# Tuning an antibody Fv against a DUF4286 family protein

Our target is a DUF4286 family protein from Bacteroidales: MSNFVTVMIIYNTTFHVSDEVERMFLDYIRLQYVPMATADGIMNNPILTRVMGSAHDGGMSYALQMQAESVKELQKWCLGTGKTLSARISTHFGNSVVGFTTMMDVIDIK

We start from this Fv, its heavy chain (HC) and light chain (LC) each numbered sequentially: VH: EVQLVQSGAEVKKPGASVKVSCKASGYTFTSFIMYWVRQAPGQGLEWIGEIVPFNGRTNFNEKFKSRATLTVDTSTSTAYLELSSLRSEDTAVYYCARPPNLEYWGQGTLVTVSS VL: DIQMTQSPSSLSASVGDRVTITCKASQNIDLFFAWFQQKPGKAPKGLIRSAKTLESGVPSRFSGSGSGTDFTLTISSLQPEDFATYYCQQSKDLPFTFGQGTKVEIK

Predicted structure:
Amino acid sequence: MSNFVTVMIIYNTTFHVSDEVERMFLDYIRLQYVPMATADGIMNNPILTRVMGSAHDGGMSYALQMQAESVKELQKWCLGTGKTLSARISTHFGNSVVGFTTMMDVIDIK
Amino acid sequence: EVQLVQSGAEVKKPGASVKVSCKASGYTFTSFIMYWVRQAPGQGLEWIGEIVPFNGRTNFNEKFKSRATLTVDTSTSTAYLELSSLRSEDTAVYYCARPPNLEYWGQGTLVTVSS
Amino acid sequence: DIQMTQSPSSLSASVGDRVTITCKASQNIDLFFAWFQQKPGKAPKGLIRSAKTLESGVPSRFSGSGSGTDFTLTISSLQPEDFATYYCQQSKDLPFTFGQGTKVEIK
């Protein structure tokens, strides 16, 4: 019997969103992106936030955070579903939406 | 409720062009991609291409890329498929569709190409 | 292009029967997979998205399973309104492609 360490990973994508597509981007994230991103149960607990003070160059930044409990499954998700969803953002919005992803280990501070 | 209402049937000769319209209602037209799909009589479904209404970006099945044009008119919430250099094998019902979700297909437009 | 192959091409069944339709992709498509229903003279209607999520208003007798390359649509107890042609579709890579269809007929 092997011992497993359960991890919690926050998968954060920060999007810079041009003002002209802001409403459309928010609709797309809510109705299309998030339902697909979480469909297989690997990514959970989505939270979308507006980054306060991020207005510049006619746009605003938004952060979408999701949680994963397995590094191995997250890596599979990134190579499959995540890669496809990233490509769809580019297809749908072009340069009006540009994203950057950060993966973070949750550190217990209790 | 989401509705996609397409233009009426067309009869065309080989070499002509056809332009099919798809008027959308019941949702924010510019927030969703529009697909175009066709179905020859007695045959399966074939994806033609897609258009993003707010910026006009398109992607095509390579089979149609040289002959198909997808456009939108956001002021009327209407998408258009134009197919040029028609051949008899282009005889089909042409559908617009908004993925995903239920009942997001137009009623179809029959295009008949015959000499 | 990703080929989608359905089995069987057609089947005959009675009301109340359990019906199973399979679809195989020529390469991995993760969960970028959907099932559609089409009745004669009508536009297709979405049944299942993301391989296993029922579209709104679709009866619970419909279910989908699978991921990667092998996908299954199951109708647990066939009803008179379920006699139709069923199509699978992949939406991972362009061009998006459909299976050839499975016609479910009354016996």
């Amino acid at each position: 019997m092997s011992n497993f360490v359960t991890v919690m990973i926050i998968y954060n994508t920060t999007f810079h969103v041009s003002d002209e597509v802001e409403r459309m981007f928010l609709d797309y994230i809510r109705l299309q992106y998030v339902p697909m991103a979480t469909a297989d149960g690997i990514m959970n607990n989505p939270i979308l936030t507006r980054v306060m003070g991020s207005a510049h160059d006619g746009g605003m930044s938004y952060a979408l955070q999701m949680q994963a409990e397995s590094v191995k499954e997250l890596q599979k998700w990134c190579l499959g579903t995540g890669k496809t969803l990233s490509a769809r953002i580019s297809t749908h919005f072009g340069n009006s939406v540009v994203g950057f992803t950060t993966m973070m280990d949750v550190i217990d501070i209790k | 409720e989401v509705q996609l209402v397409q233009s009426g049937a067309e009869v065309k000769k080989p070499g002509a062009s056809v332009k099919v319209s798809c008027k959308a209602s019941g949702y924010t037209f510019t927030s969703f991609i529009m697909y175009w799909v066709r179905q020859a009589p007695g045959q399966g479904l074939e994806w033609i291409g897609e258009i993003v209404p707010f910026n006009g970006r398109t992607n095509f099945n390579e089979k149609f890329k040289s002959r198909a044009t997808l456009t939108v008119d956001t002021s009327t919430s209407t998408a258009y498929l134009e197919l040029s250099s028609l051949r008899s094998e282009d005889t089909a019902v042409y559908y617009c569709a908004r993925p995903p979700n239920l009942e997001y297909w137009g009623q179809g437009t029959l295009v008949t190409v015959s000499s | 292009d990703i080929q989608m192959t359905q089995s069987p091409s057609s089947l005959s069944a009675s009301v109340g029967d359990r019906v199973t339709i399979t679809c195989k992709a020529s390469q991995n498509i993760d969960l970028f997979f959907a099932w559609f229903q089409q009745k004669p003279g009508k536009a297709p209607k979405g049944l299942i998205r993301s391989a296993k999520t029922l579209e709104s208003g679709v009866p619970s007798r419909f279910s989908g399973s699978g991921s990667g390359t092998d996908f299954t649509l199951t109708i647990s107890s066939l009803q008179p309104e379920d006699f139709a042609t069923y199509y699978c579709q992949q939406s991972k890579d362009l061009p998006f492609t459909f299976g050839q269809g499975t016609k479910v007929e009354i016996k």

Every structure and outcome here is a computed prediction, and none has been measured in the lab.

## LC F32->M

We begin in CDR-L1 with LC F32->M, which is predicted to bind far worse. The phenylalanine lies against target T81, T84 and R88, but with methionine the antibody cannot be placed reliably on the target. Both side chains are hydrophobic, so the site probably depends on shape as well.

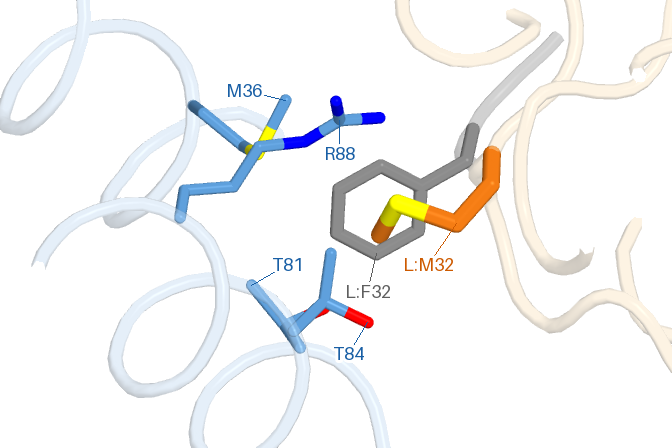
LC F32->M, with the old side chain in gray, the new one in orange, and target M36, T81, T84 and R88 in blue. In every panel, a dashed line is a polar contact in that particular model; the text counts only contacts that most of the models share.

## HC P100->H

Over in CDR-H3, HC P100->H leaves the modelled interaction about the same. Histidine meets target Q32 just as proline does, and LC L31 picks up target A39 without a clear benefit. We keep the proline.

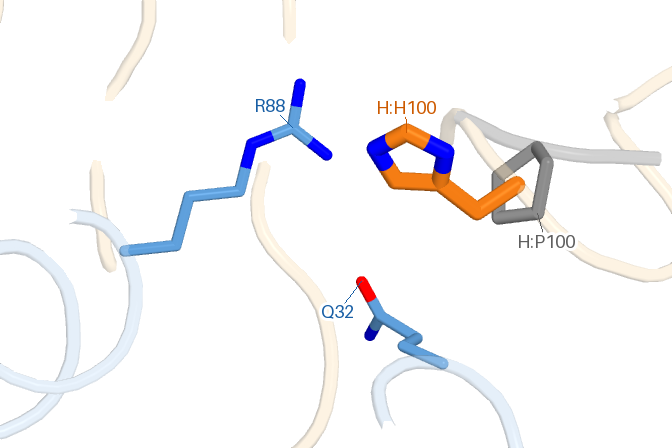
HC P100->H beside target Q32 and R88.

## LC F32->Y

What about LC F32->Y? It is expected to hurt badly. Where phenylalanine sits on target T81, T84 and R88, tyrosine gives no trustworthy binding arrangement. The only addition is a hydroxyl, which may lack room or a polar partner here.

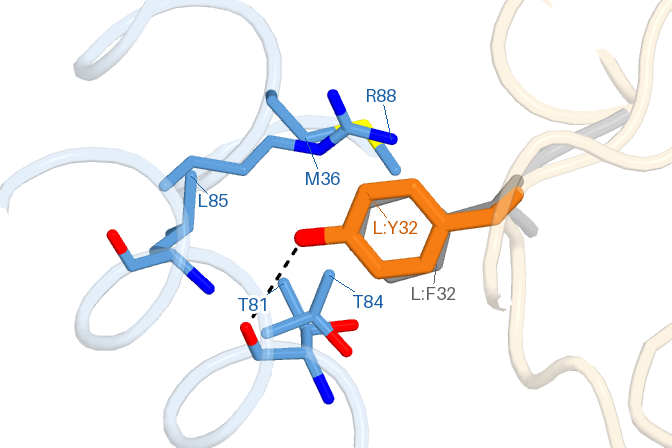
LC F32->Y among target M36, T81, T84, L85 and R88.

## LC D30->L

With LC D30->L, also in CDR-L1, the modelled interaction gets stronger. Either residue rests on target G80, and nearby LC F32 now reaches target L85 too. Glycine leaves the helix surface exposed, and leucine can plausibly cover it without the cost of stripping water from a charge. This variant becomes the parent sequence.

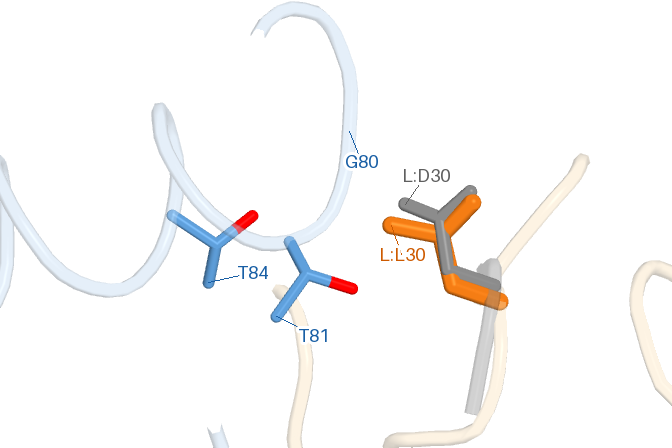
LC D30->L near target G80, T81 and T84.

## LC L94->Y

Moving to CDR-L3, LC L94->Y is predicted to bind far better. Leucine has no consistent partner, whereas tyrosine leans on target T91 and hydrogen bonds to target H92. HC E50 also gains a hydrogen bond to that histidine, and LC K92 meets target T84. A longer side chain with a polar tip seems to bridge a gap, and we carry it into the parent sequence.

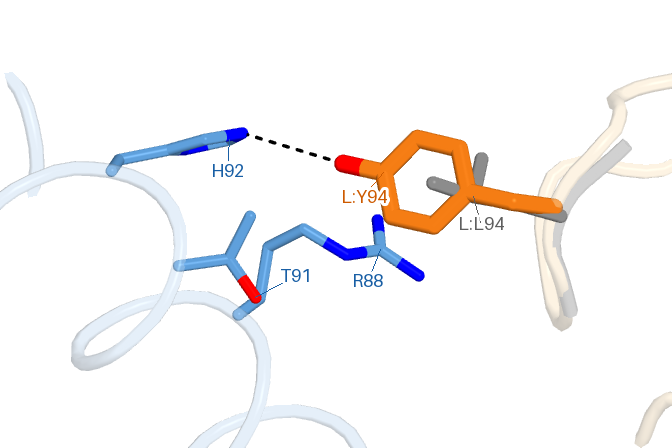
LC L94->Y with target R88, T91 and H92.

## HC T30->I

In CDR-H1, HC T30->I is predicted to be harmful. Threonine only grazes target M24, and isoleucine makes fuller contact with it. That looks like a sensible hydrophobic pairing, so the contacts don't explain the loss. Threonine stays.

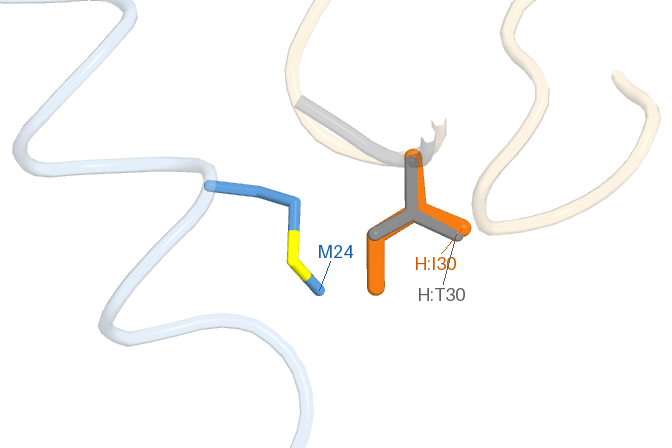
HC T30->I next to target M24.

## LC F32->G

LC F32->G makes the modelled interaction much weaker. In the current parent sequence, the ring nestles among target M36, T81, T84 and L85. Glycine removes it entirely, and no dependable complex emerges. Taken with methionine and tyrosine, this suggests a largely nonpolar patch that fits phenylalanine closely.

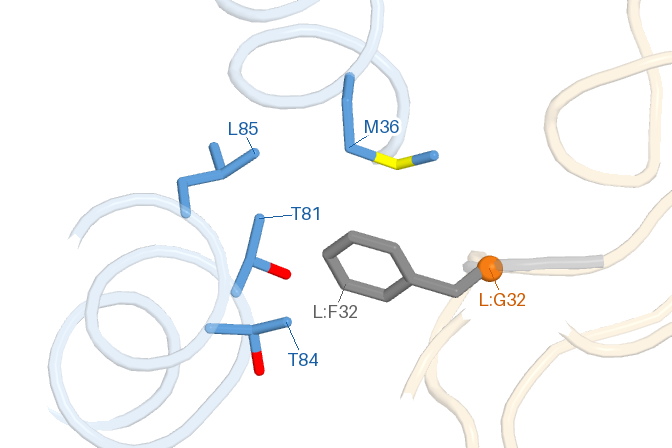
LC F32->G, overlaid on the parent sequence's pose, with target M36, T81, T84 and L85.

## LC L31->A

Next door, LC L31->A is expected to hurt a great deal. Leucine lies against target A39 and D40, while alanine just brushes target M36 and A39. Farther off, LC Y94 loses its contact with target T91. Leucine's bulk may therefore help seat the light chain as a whole.

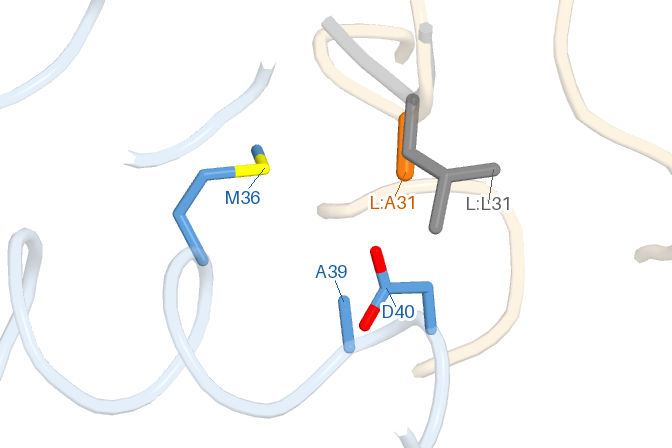
LC L31->A facing target M36, A39 and D40.

## HC S31->G

Back in CDR-H1, the variant HC S31->G is predicted to bind worse. Serine touches target D27 and hydrogen bonds to it, but glycine only skims target M24. HC F54 also trades target F93 for E20. A hydroxyl is a good partner for a carboxylate, and losing that pairing is the likely cost.

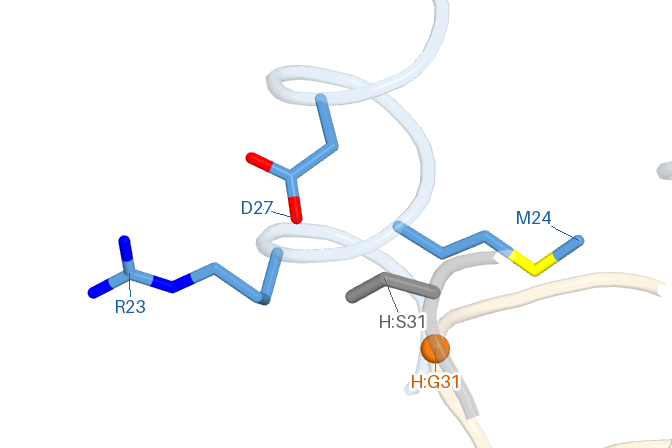
HC S31->G alongside target R23, M24 and D27.

## LC F96->W

When we enlarge a CDR-L3 ring with LC F96->W, the modelled interaction gets weaker. Phenylalanine rests against target R88, which tryptophan hardly meets. LC F32 does gain contact with that arginine, but the LC K92 backbone loses its hydrogen bond to it. The bond from HC E50 to target H92 goes too, as does the contact between LC Y94 and target T91. The bigger ring probably pushes its neighbours out of position.

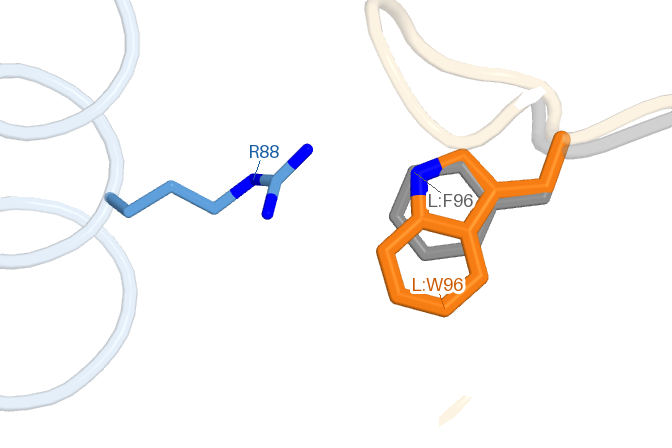
LC F96->W beside target R88.

## HC R57->P

Now to CDR-H2, where HC R57->P is predicted to be very harmful. Arginine lies along target H92, whereas proline makes only glancing contact with target T91 and H92. Although HC V52 gains target M24, HC E50, HC N55 and LC Y94 all lose their hydrogen bonds to target H92. Proline may both remove the long side chain's support and distort the loop.

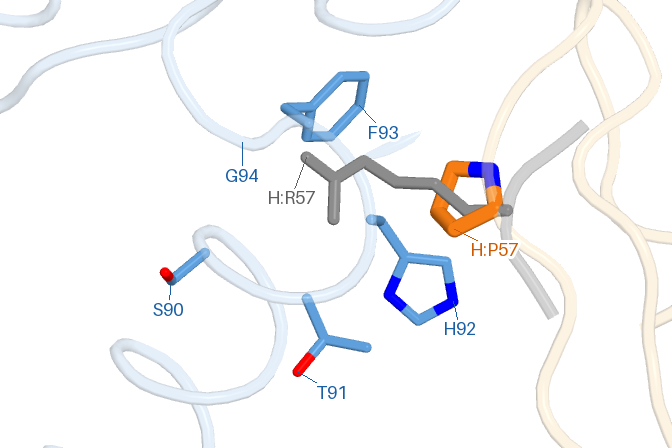
HC R57->P by the target stretch from S90 to G94.

## HC R57->I

At the same position, HC R57->I is expected to hurt. Arginine's contact with target H92 again gives way to a light touch on T91 and H92, and LC K92 loses target T84. The surrounding hydrogen bonds survive, which may be why the penalty is smaller than with proline. Both results suggest that arginine's reach matters, and it stays.

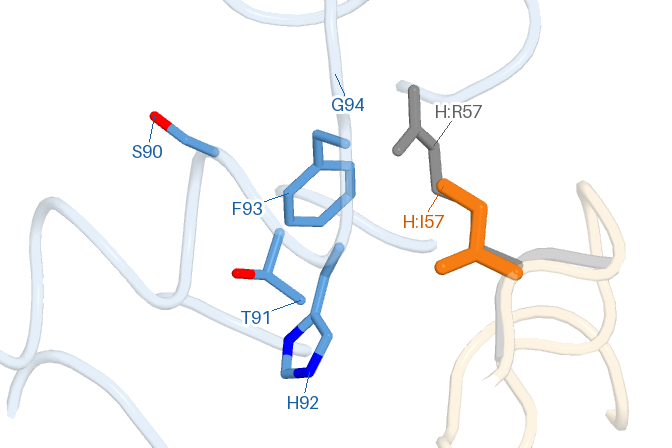
HC R57->I with target S90, T91, H92, F93 and G94.

## HC N55->Q

HC N55->Q lengthens a CDR-H2 amide by one carbon and is predicted to bind worse. Asparagine hydrogen bonds to the backbone of target H92, while glutamine bonds to target S96 instead. The new bond is apparently a poor substitute, so the shorter side chain seems better matched to the site.

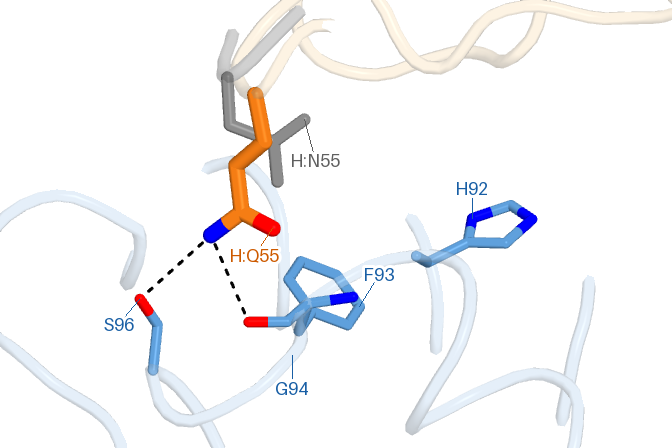
HC N55->Q near target H92, F93, G94 and S96.

## HC F54->V

The neighbouring mutation, HC F54->V, is expected to help. Phenylalanine covers target V21, M24 and F93, and valine keeps only V21. But notice that HC I33 and HC V52 now both settle against target M24. A smaller hydrophobic residue may let the surrounding loops sit closer. Valine joins the parent sequence.

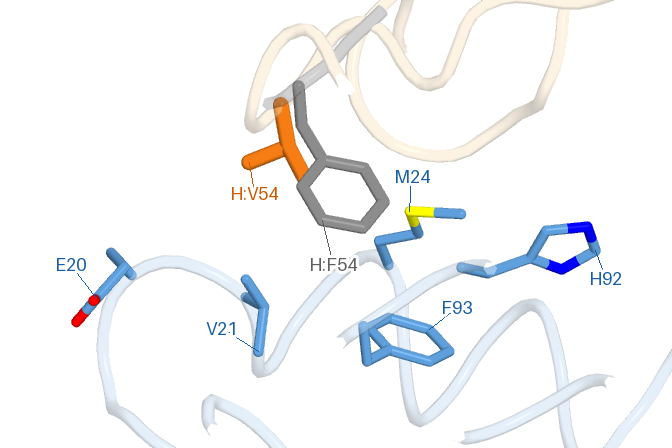
HC F54->V among target E20, V21, M24, H92 and F93.

## LC Y94->E

With LC Y94->E, the modelled interaction weakens. Tyrosine lies across target R88 and T91 and hydrogen bonds to target H92. Glutamate scarcely reaches T91, and LC K92 loses target T84. You might expect a salt bridge to target R88, but none appears, so we keep the tyrosine.

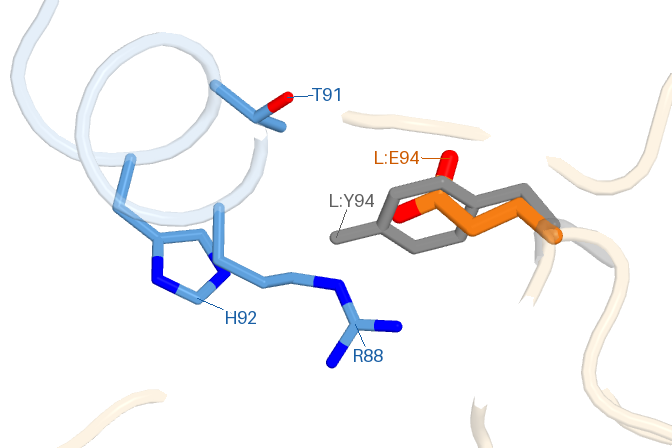
LC Y94->E facing target R88, T91 and H92.

## HC P100->T

Returning to CDR-H3, HC P100->T is predicted to be harmless, though no improvement. Proline contacts target L31 and Q32, and threonine retains only a faint touch on Q32. Together with the histidine result, this suggests that those contacts contribute little. The parent sequence is unchanged.

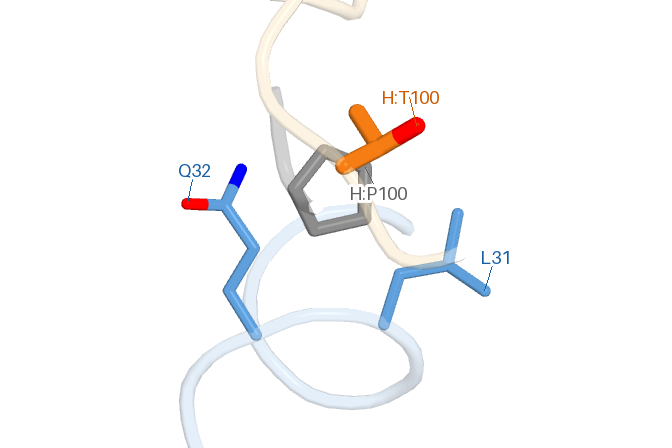
HC P100->T next to target L31 and Q32.

## LC D30->L, LC L94->Y and HC F54->V together

The best design carries these three mutations and is predicted to bind far better than the start, in a confidently modelled complex.

Here is its sequence: VH: EVQLVQSGAEVKKPGASVKVSCKASGYTFTSFIMYWVRQAPGQGLEWIGEIVPVNGRTNFNEKFKSRATLTVDTSTSTAYLELSSLRSEDTAVYYCARPPNLEYWGQGTLVTVSS VL: DIQMTQSPSSLSASVGDRVTITCKASQNILLFFAWFQQKPGKAPKGLIRSAKTLESGVPSRFSGSGSGTDFTLTISSLQPEDFATYYCQQSKDYPFTFGQGTKVEIK

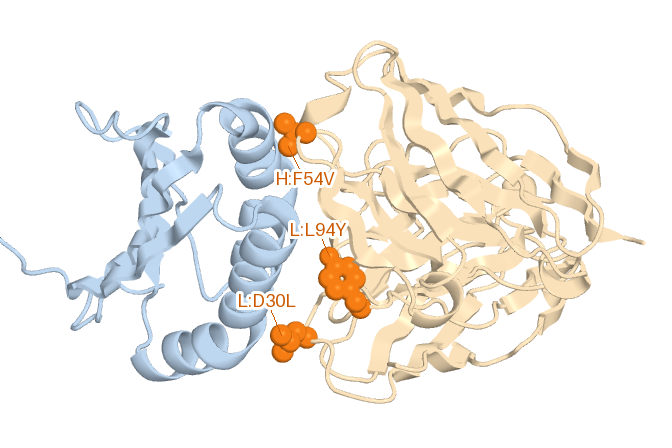
The whole final complex, with the target in pale blue, the binder in pale orange, and the LC D30->L, LC L94->Y and HC F54->V side chains as orange spheres.

So what does this target want from a binder? In CDR-L1, the predictions favor hydrophobic side chains of the right shape. That means phenylalanine at LC 32 against target M36, T81, T84 and L85, leucine at LC 31 against target A39 and D40, and leucine rather than aspartate at LC 30 over target G80.

Around target R88, T91 and H92, they favor well-placed hydrogen bonds backed by aromatic rings. LC Y94, HC E50 and HC N55 converge on target H92, while HC R57 bonds to the backbone of target T91 in the final complex. Target R88 is held by LC F96 and the backbone of LC S91 and K92.

Across from target V21, M24 and D27, they favor compact hydrophobic residues such as HC V54, along with a hydroxyl at HC 31 for the aspartate. HC 100 tolerates both replacements tried.

The predictions argue against replacing LC F32, trimming LC L31 or HC S31, enlarging LC F96 or HC N55, and shortening HC R57. They also disfavor glutamate at LC 94 and isoleucine at HC 30. Overall, they favor the side chain that fits and lets its neighbours reach the target, even when a larger one would touch more of the surface.